User: How does this starting nanobody sit on its target, an ATP synthase F1 complex delta/epsilon subunit N-terminal domain-containing protein from the Parcubacteria group?

Target: MLCKILSPKGIEFEGEAKSFNVKTRVGEITILDHHHPLMTILERGSGIIETASGEHREIPIQSGFLEVSPANKLTVLVQ

Starting design: QVQLVESGGGVVQPGRSLRLSCAASGFLSNVYGPGWYRQAPGKQRELVARIYISSGYINYADSVKGRFTISRDNSKNTMYLQMNSLKPEDTAVYYCAAQVPVPGGGAKKYWGQGTQVTVSS

Predicted complex (target, then binder):
């Protein structure tokens, strides 16, 4: 899936991702490829991106917003 | 279905060590980020450590970095948490968990029953 993660400082991540794990108001979720459309509010924690190469990156999150589009695109706004 | 069974909890004095085990059974081939969580009385369940099998990447909570080590033994389908330099603040029920992909691009989390760890003088 195409993933873009933005913060007030700029682009934290942009590229192909295999998975994204994050804490939301309704619990911890994992977004995999071709996830159904979703919009949700993020809780404080770590967002973990699995990149296309299989590496994992940690993005610290104080608050945020997540959108999965019908076009298999993941957009994440973090603070 | 995935089944997880924790063991190794107990009562120890501060500064001592414990090793927790998590034995897994069922469909293990597509498990994402197996790990350990804990829940102290009156608090929310929190991540302690997670290991991503494909890359070997490990995510520790800040409160346990340098003291706890997660590991796994693939031949036994077992995950371990080595807890050193234990503090009273580590007192909690410890759970192992694993995530399995489901249709629609999500993952379902499976939990063990929990094992009590108590650190007190």

Advisor: Every statement about binding comes from a computed assessment of a modelled interface, so neither structures nor outcomes are measured. Numbering is sequential along each chain, not an antibody scheme.

The binder covers several strands and an adjoining loop. Its R50 and K109 form salt bridges with target E28, which also hydrogen-bonds to framework Y37. In CDR2, Y52 and Y57 lie against target I48 and H56. Binder Y32 and P101 cover target L32, while CDR3's G104 and G105 make backbone hydrogen bonds to target H36 and L32, respectively. This design is the first template, the running best against which each step is judged.

User: What do V102T, G106I and K109I do?

Advisor: Predicted affinity decreases. Isoleucine cannot keep K109's salt bridge to target E28, but no reliable pose emerges to show which swap matters.

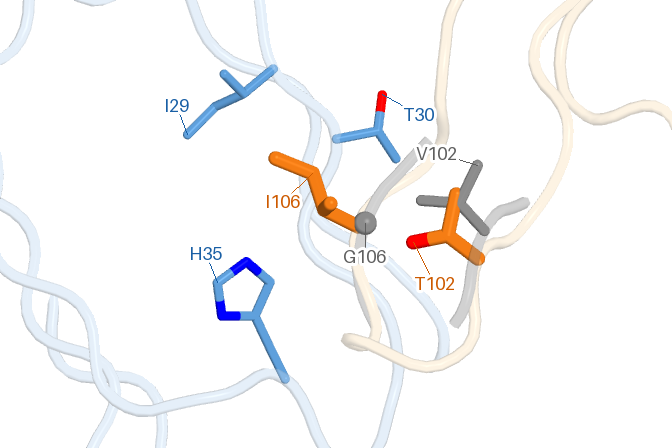
G106I and V102T are shown near target I29, T30 and H35, with old side chains gray, new ones orange and target residues blue. Each close-up shows one of several predicted models, with close polar atoms joined by dashes; the text goes by what most predictions agree on, which may be fewer bonds.

User: What about S55T with K109I?

Advisor: The pair is expected to reduce affinity. In the template, S55 hydrogen-bonds to target H56. Threonine retains a hydroxyl, whereas isoleucine removes the charge facing target E28, though the new contacts are uncertain.

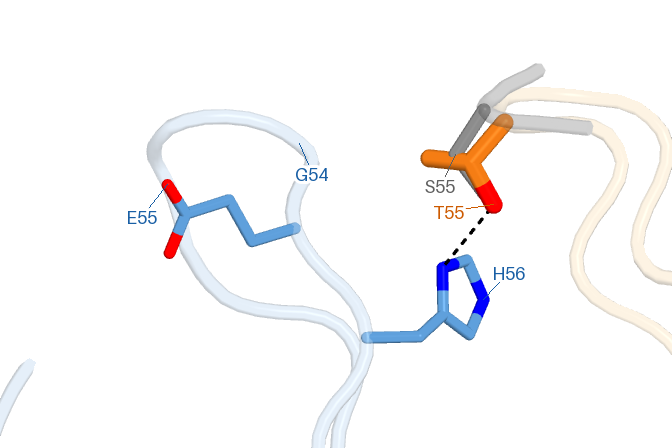
S55T is shown with target G54, E55 and H56.

User: And K109T alone?

Advisor: Predicted binding is reduced. The variant has no dependable pose, suggesting that the starting design relies on lysine's long reach or its charge beside target E28.

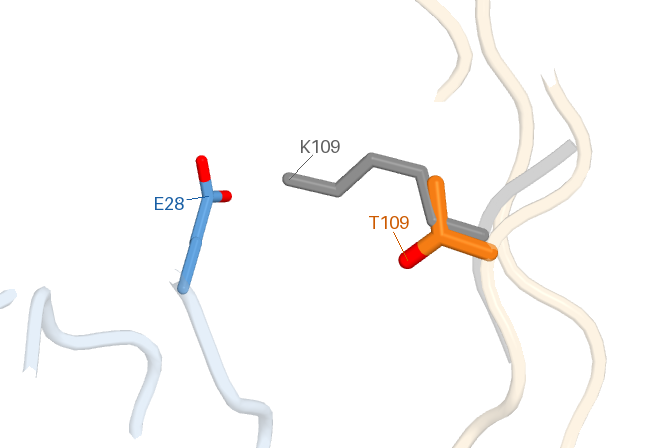
K109T is shown beside target E28.

User: How do G33I, G106I and K109I fare?

Advisor: Predicted affinity increases, and this becomes the template. Binder I33 grazes target T30, where glycine had no stable contact, and I106 adds a light touch on target I29. I109 rests against target E28 without a salt bridge, while that glutamate gains packing from binder Y37 and a hydrogen bond from Q99. Hydrogen bonds to target H36, H56 and E58 disappear.

The new contacts around E28 may compensate for the missing lysine. The first step shares two of these swaps, so the difference lies in adding G33I, keeping V102, or both.

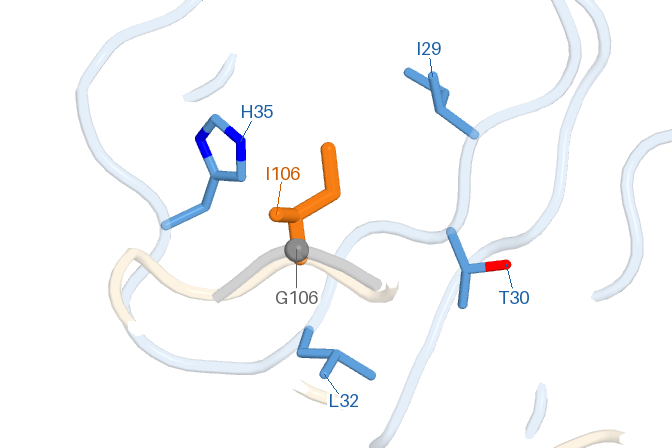
G106I is shown among target I29, T30, L32 and H35.

User: What happens with V31I and S55T?

Advisor: Predicted binding is improved, and both swaps carry forward. Binder S55 only brushes target G54 and H56; T55 packs against both and restores the H56 hydrogen bond, perhaps because its extra methyl helps seat the hydroxyl. Binder Y32 also gains packing and a hydrogen bond with target S19. Position 31 makes no lasting contact either way, but an indirect contribution remains possible.

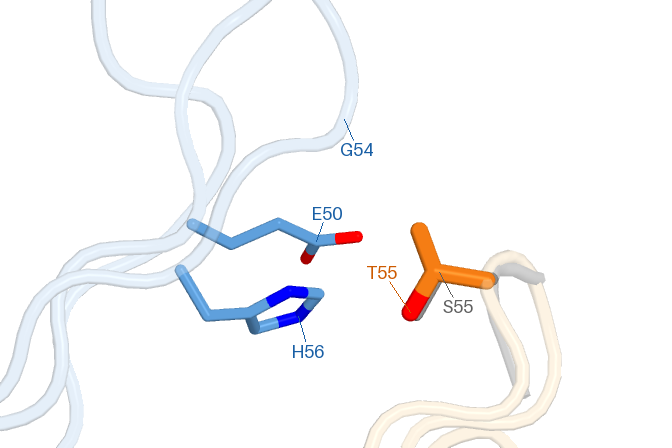
S55T is shown near target E50, G54 and H56.

User: What does V102T do by itself?

Advisor: It is expected to reduce affinity. Neither side chain holds a target contact. Binder Y32 loses its hydrogen bond to target S19, but the contacts do not explain why.

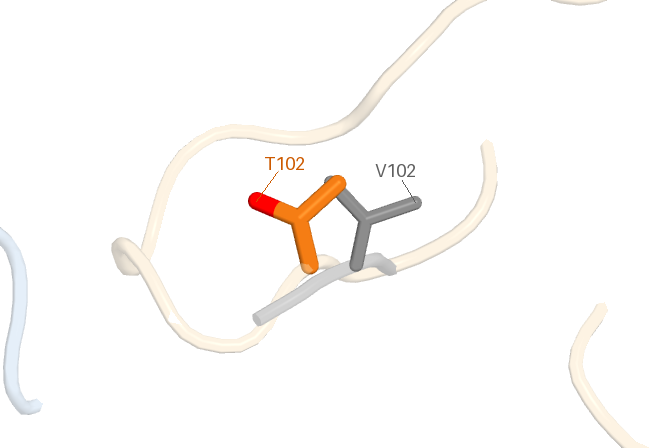
V102T is shown with no target residue close enough to draw.

User: And Q99S with G105E?

Advisor: Predicted affinity decreases sharply, leaving no trustworthy pose. Serine may be too short for Q99's hydrogen bonds to target E28 and T30. Glutamate may also crowd the spot where G105's backbone meets target L32.

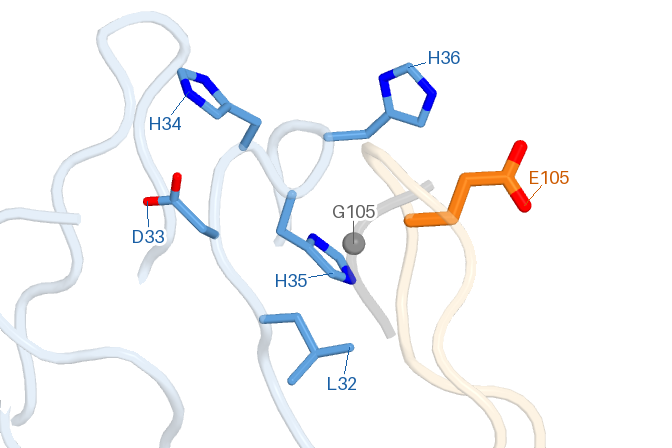
G105E is shown along the target loop from L32 to H36.

User: How about Y32H, I33Q and Y52T?

Advisor: Predicted binding is greatly reduced. In the template, Y32 engages target S19, L32 and E50, I33 grazes target T30, and Y52 lies against target I48, E50 and H56. Shrinking both tyrosines plausibly removes much of that packing, although the variant's placement is unresolved.

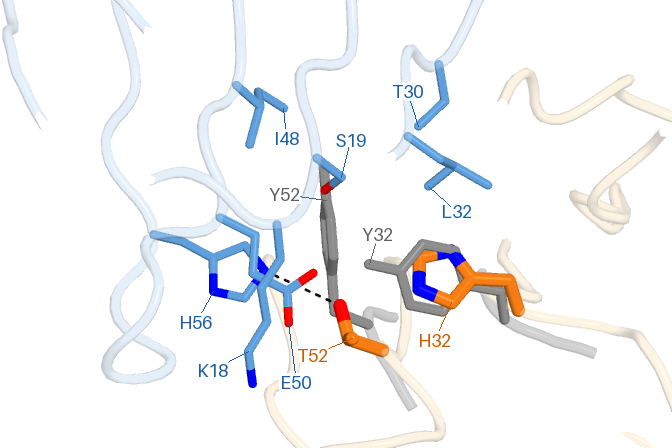
Y32H and Y52T are shown with target residues including S19, L32, I48, E50 and H56.

User: What does P103G do?

Advisor: Predicted affinity decreases. Neither residue contacts the target consistently, and binder Y32's hydrogen bond to target S19 is lost. Replacing rigid proline with flexible glycine may loosen CDR3.

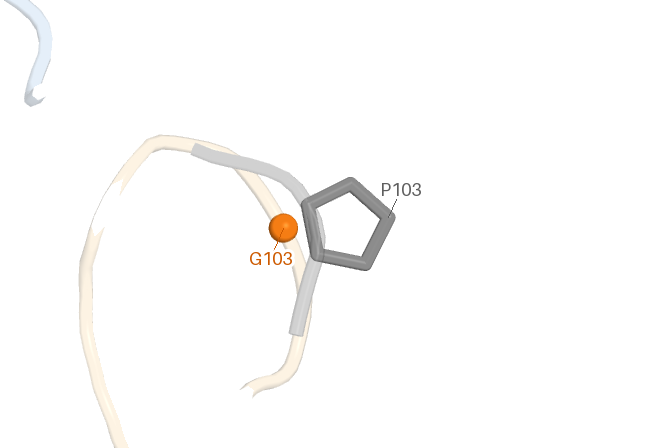
P103G is shown with no target residue within drawing range.

User: What about Y52S, G105Y and I106T?

Advisor: They are expected to reduce affinity substantially. The swaps remove the ring against target I48 and H56, add bulk at the backbone contact with target L32, and shrink a side chain that now packs against target I29 and H35. Any of these could contribute, and no reliable pose separates them.

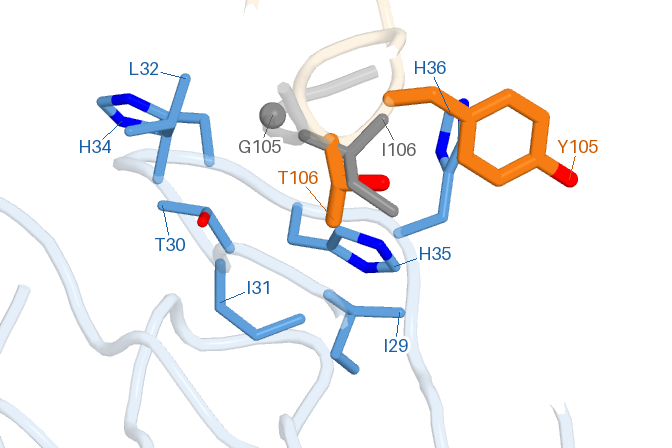
I106T and G105Y are laid onto the earlier design's pose near target I29, L32 and H35.

User: And T55Y with I109H?

Advisor: Predicted binding is much reduced. Tyrosine may be too large for T55's place against target G54 and H56, and histidine may not reproduce I109's fit against target E28. The new contacts cannot be established.

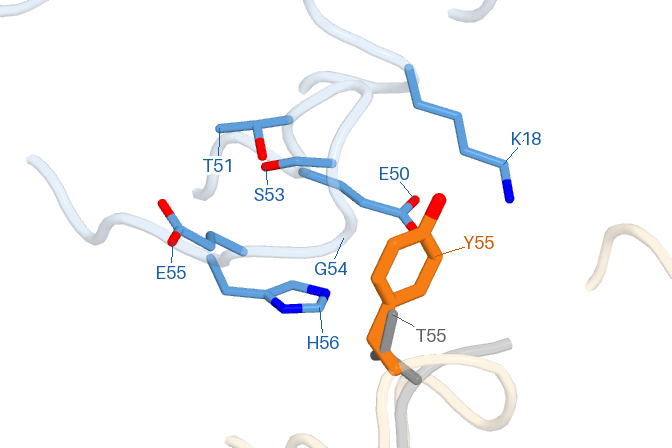
T55Y is laid onto the earlier design's pose near target E50, G54 and H56.

User: How do I53V, G104S and K108E fare?

Advisor: Predicted affinity decreases. Where G104 only skims the target loop, S104 packs against target H36 and makes a backbone hydrogen bond to it. However, binder Y32 loses its bond to target S19. Binder positions 53 and 108 have no stable contacts before or after, so the cause is unclear, but a local gain need not improve the whole design.

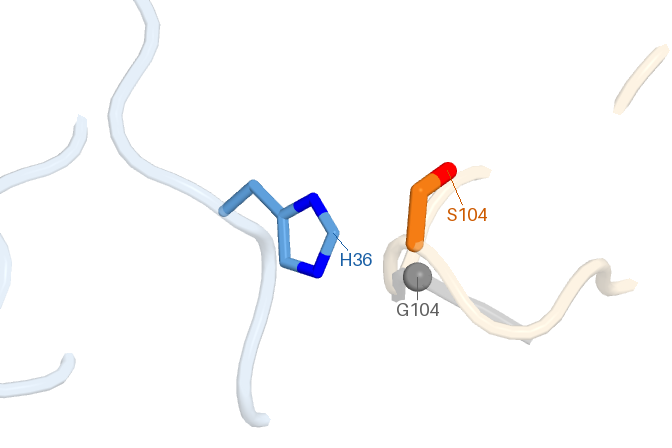
G104S is shown beside target H36.

User: What happens with Q99E and G104Y?

Advisor: Predicted affinity drops steeply, and the pose is uncertain. An acid replaces the amide bonded to target E28, inviting repulsion, while a large ring replaces the glycine beside target H34 to H36. Either could be responsible.

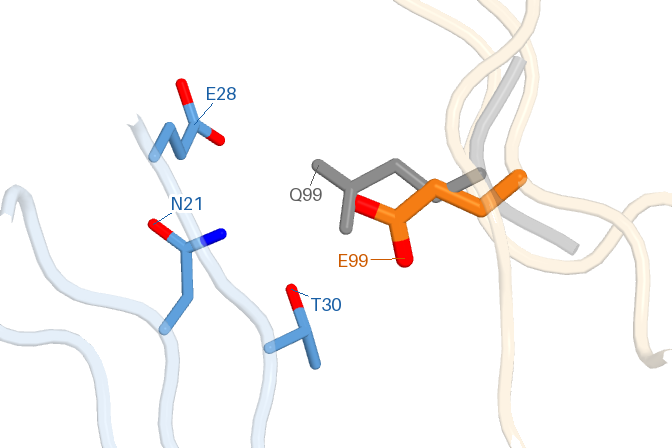
Q99E is laid onto the earlier design's pose near target N21, E28 and T30.

User: And Y57Q with N59Y?

Advisor: This pair is expected to reduce affinity greatly. Binder Y57 rests on target H56, while N59 lightly touches target I48 and E58. A ring at 59 apparently cannot make up for the one removed, though no dependable pose confirms this.

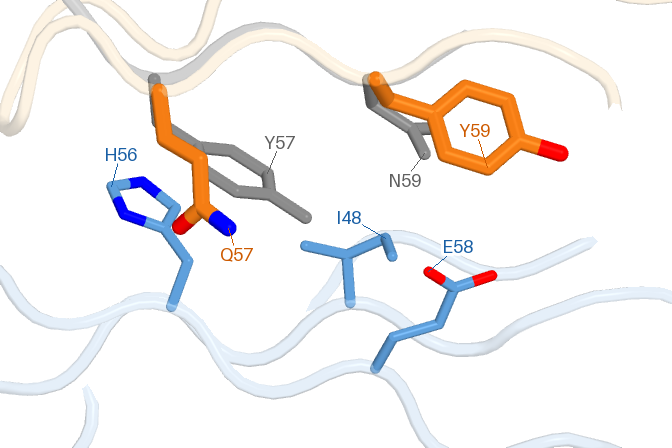
Y57Q and N59Y are laid onto the earlier design's pose beside target I48, H56 and E58.

User: What about N30S, V102T and I109T?

Advisor: Predicted binding is strongly reduced, with no clear pose. Of the original residues, only I109 holds a contact, against target E28, and threonine may cover it less well. V102T is already unfavorable alone, so the loss may be shared.

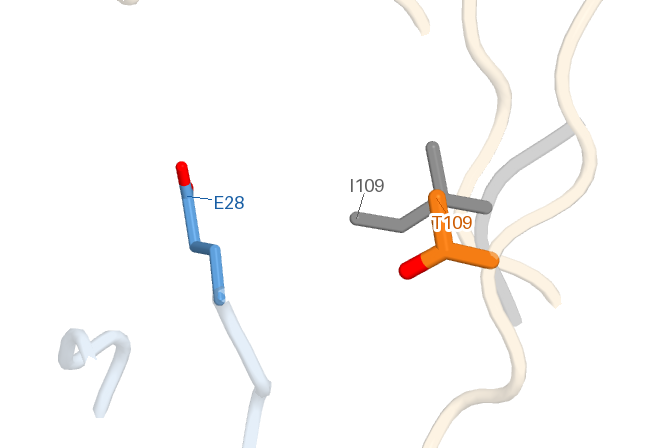
I109T is shown beside target E28.

User: What does P34M do?

Advisor: Predicted affinity increases greatly, making this the template. Neither residue has a persistent target contact. Binder S54 even loses a hydrogen bond to target E50, and T55 and A107 lose packing against target G54 and T30, respectively. The contacts therefore do not explain the gain. Methionine may fill the nanobody's core better, or removing proline may relax the backbone at the end of CDR1.

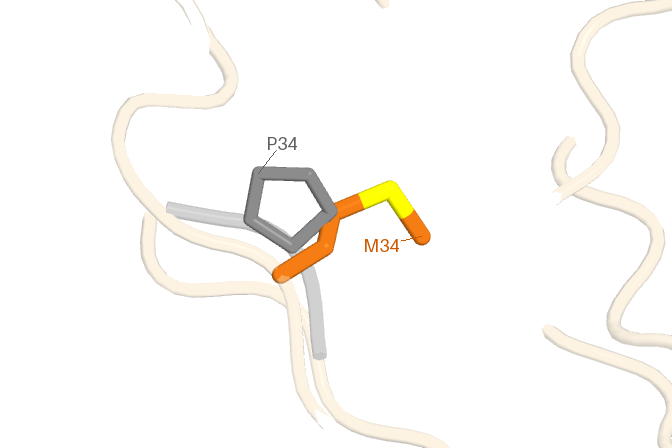
P34M is shown with no target residue near enough to draw.

User: How about R50S, Y52G and S54T?

Advisor: Predicted affinity decreases sharply. Serine cannot replace R50's salt bridge to target E28 and probably falls short of target N21, while glycine removes Y52's packing against target I48 and H56. These seem likelier causes than altering S54, which only grazes target E50, but the variant cannot be placed reliably.

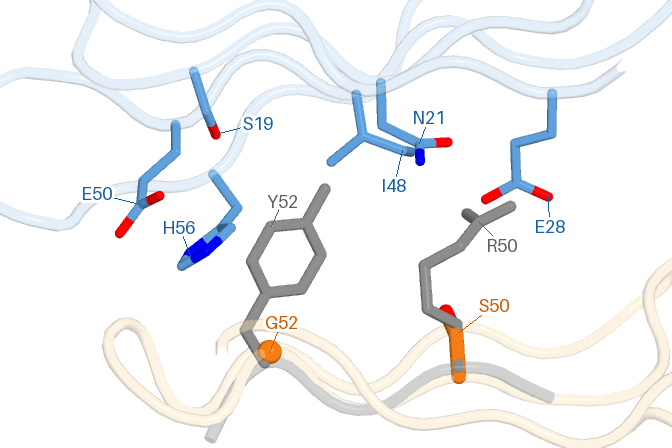
R50S and Y52G are laid onto the earlier design's pose near target N21, E28, I48 and H56.

User: And R50E, N59D and G105A?

Advisor: Predicted binding is greatly reduced, and the pose is unresolved. R50E reverses the charge facing target E28, N59D puts an acid near target E58, and G105A adds a methyl at the backbone contact with target L32. Repulsion and crowding are both plausible.

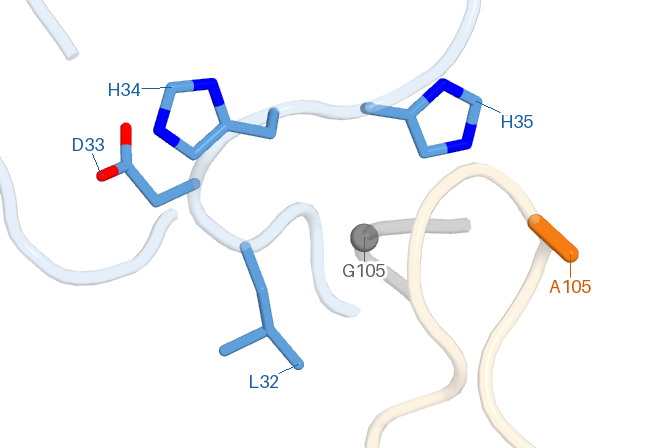
G105A is laid onto the earlier design's pose beside target L32 to H35.

User: What does Q99E do alone?

Advisor: It is expected to reduce affinity. E99 keeps the hydrogen bond to target T30 but loses the one to target E28, consistent with a carboxylate lacking glutamine's donor group. Binder A107 also trades its backbone bond with target T30 for packing, and I106 loses its packing against target I29.

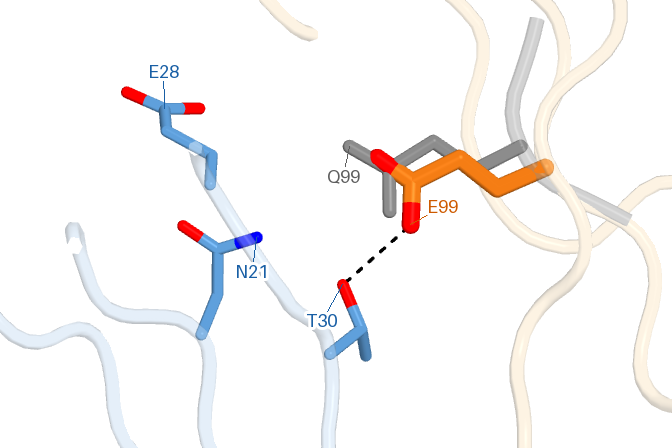
Q99E is shown with target N21, E28 and T30.

User: Which design is best overall?

Advisor: The one carrying V31I, G33I, P34M, S55T, G106I and K109I. Its predicted binding is far better than at the start, and its interface is modelled with confidence.

Final design: QVQLVESGGGVVQPGRSLRLSCAASGFLSNIYIMGWYRQAPGKQRELVARIYISTGYINYADSVKGRFTISRDNSKNTMYLQMNSLKPEDTAVYYCAAQVPVPGGIAKIYWGQGTQVTVSS

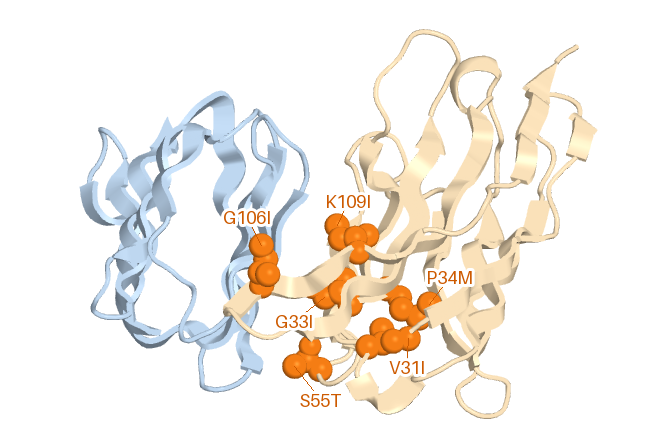
The whole final complex is shown with the target pale blue, the binder pale orange and side chains that differ from the start as orange spheres.

User: What does this target want from a binder?

Advisor: The predictions favor surrounding target E28 with a positive charge and hydrogen-bond donors, supplied by binder R50, Y37 and Q99. They favor aromatic rings at binder 32, against target S19 and L32, and at 52 and 57, around target H56, with a compact hydroxyl-bearing threonine at 55. Along the target's stretch from I29 to H35, they favor packing from binder P101 and I106 and backbone bonds from small G105 and A107. Away from direct contact, they prefer methionine at binder 34 and retaining V102 and P103.

They disfavor acids facing target E28. Designs that shrink the interface tyrosines or put bulky residues at binder 55, 104 or 105 also fare poorly, although that evidence comes from combined swaps. Giving up K109's salt bridge is favored only alongside G33I and G106I, so isoleucine at 109 is best treated as part of that combination.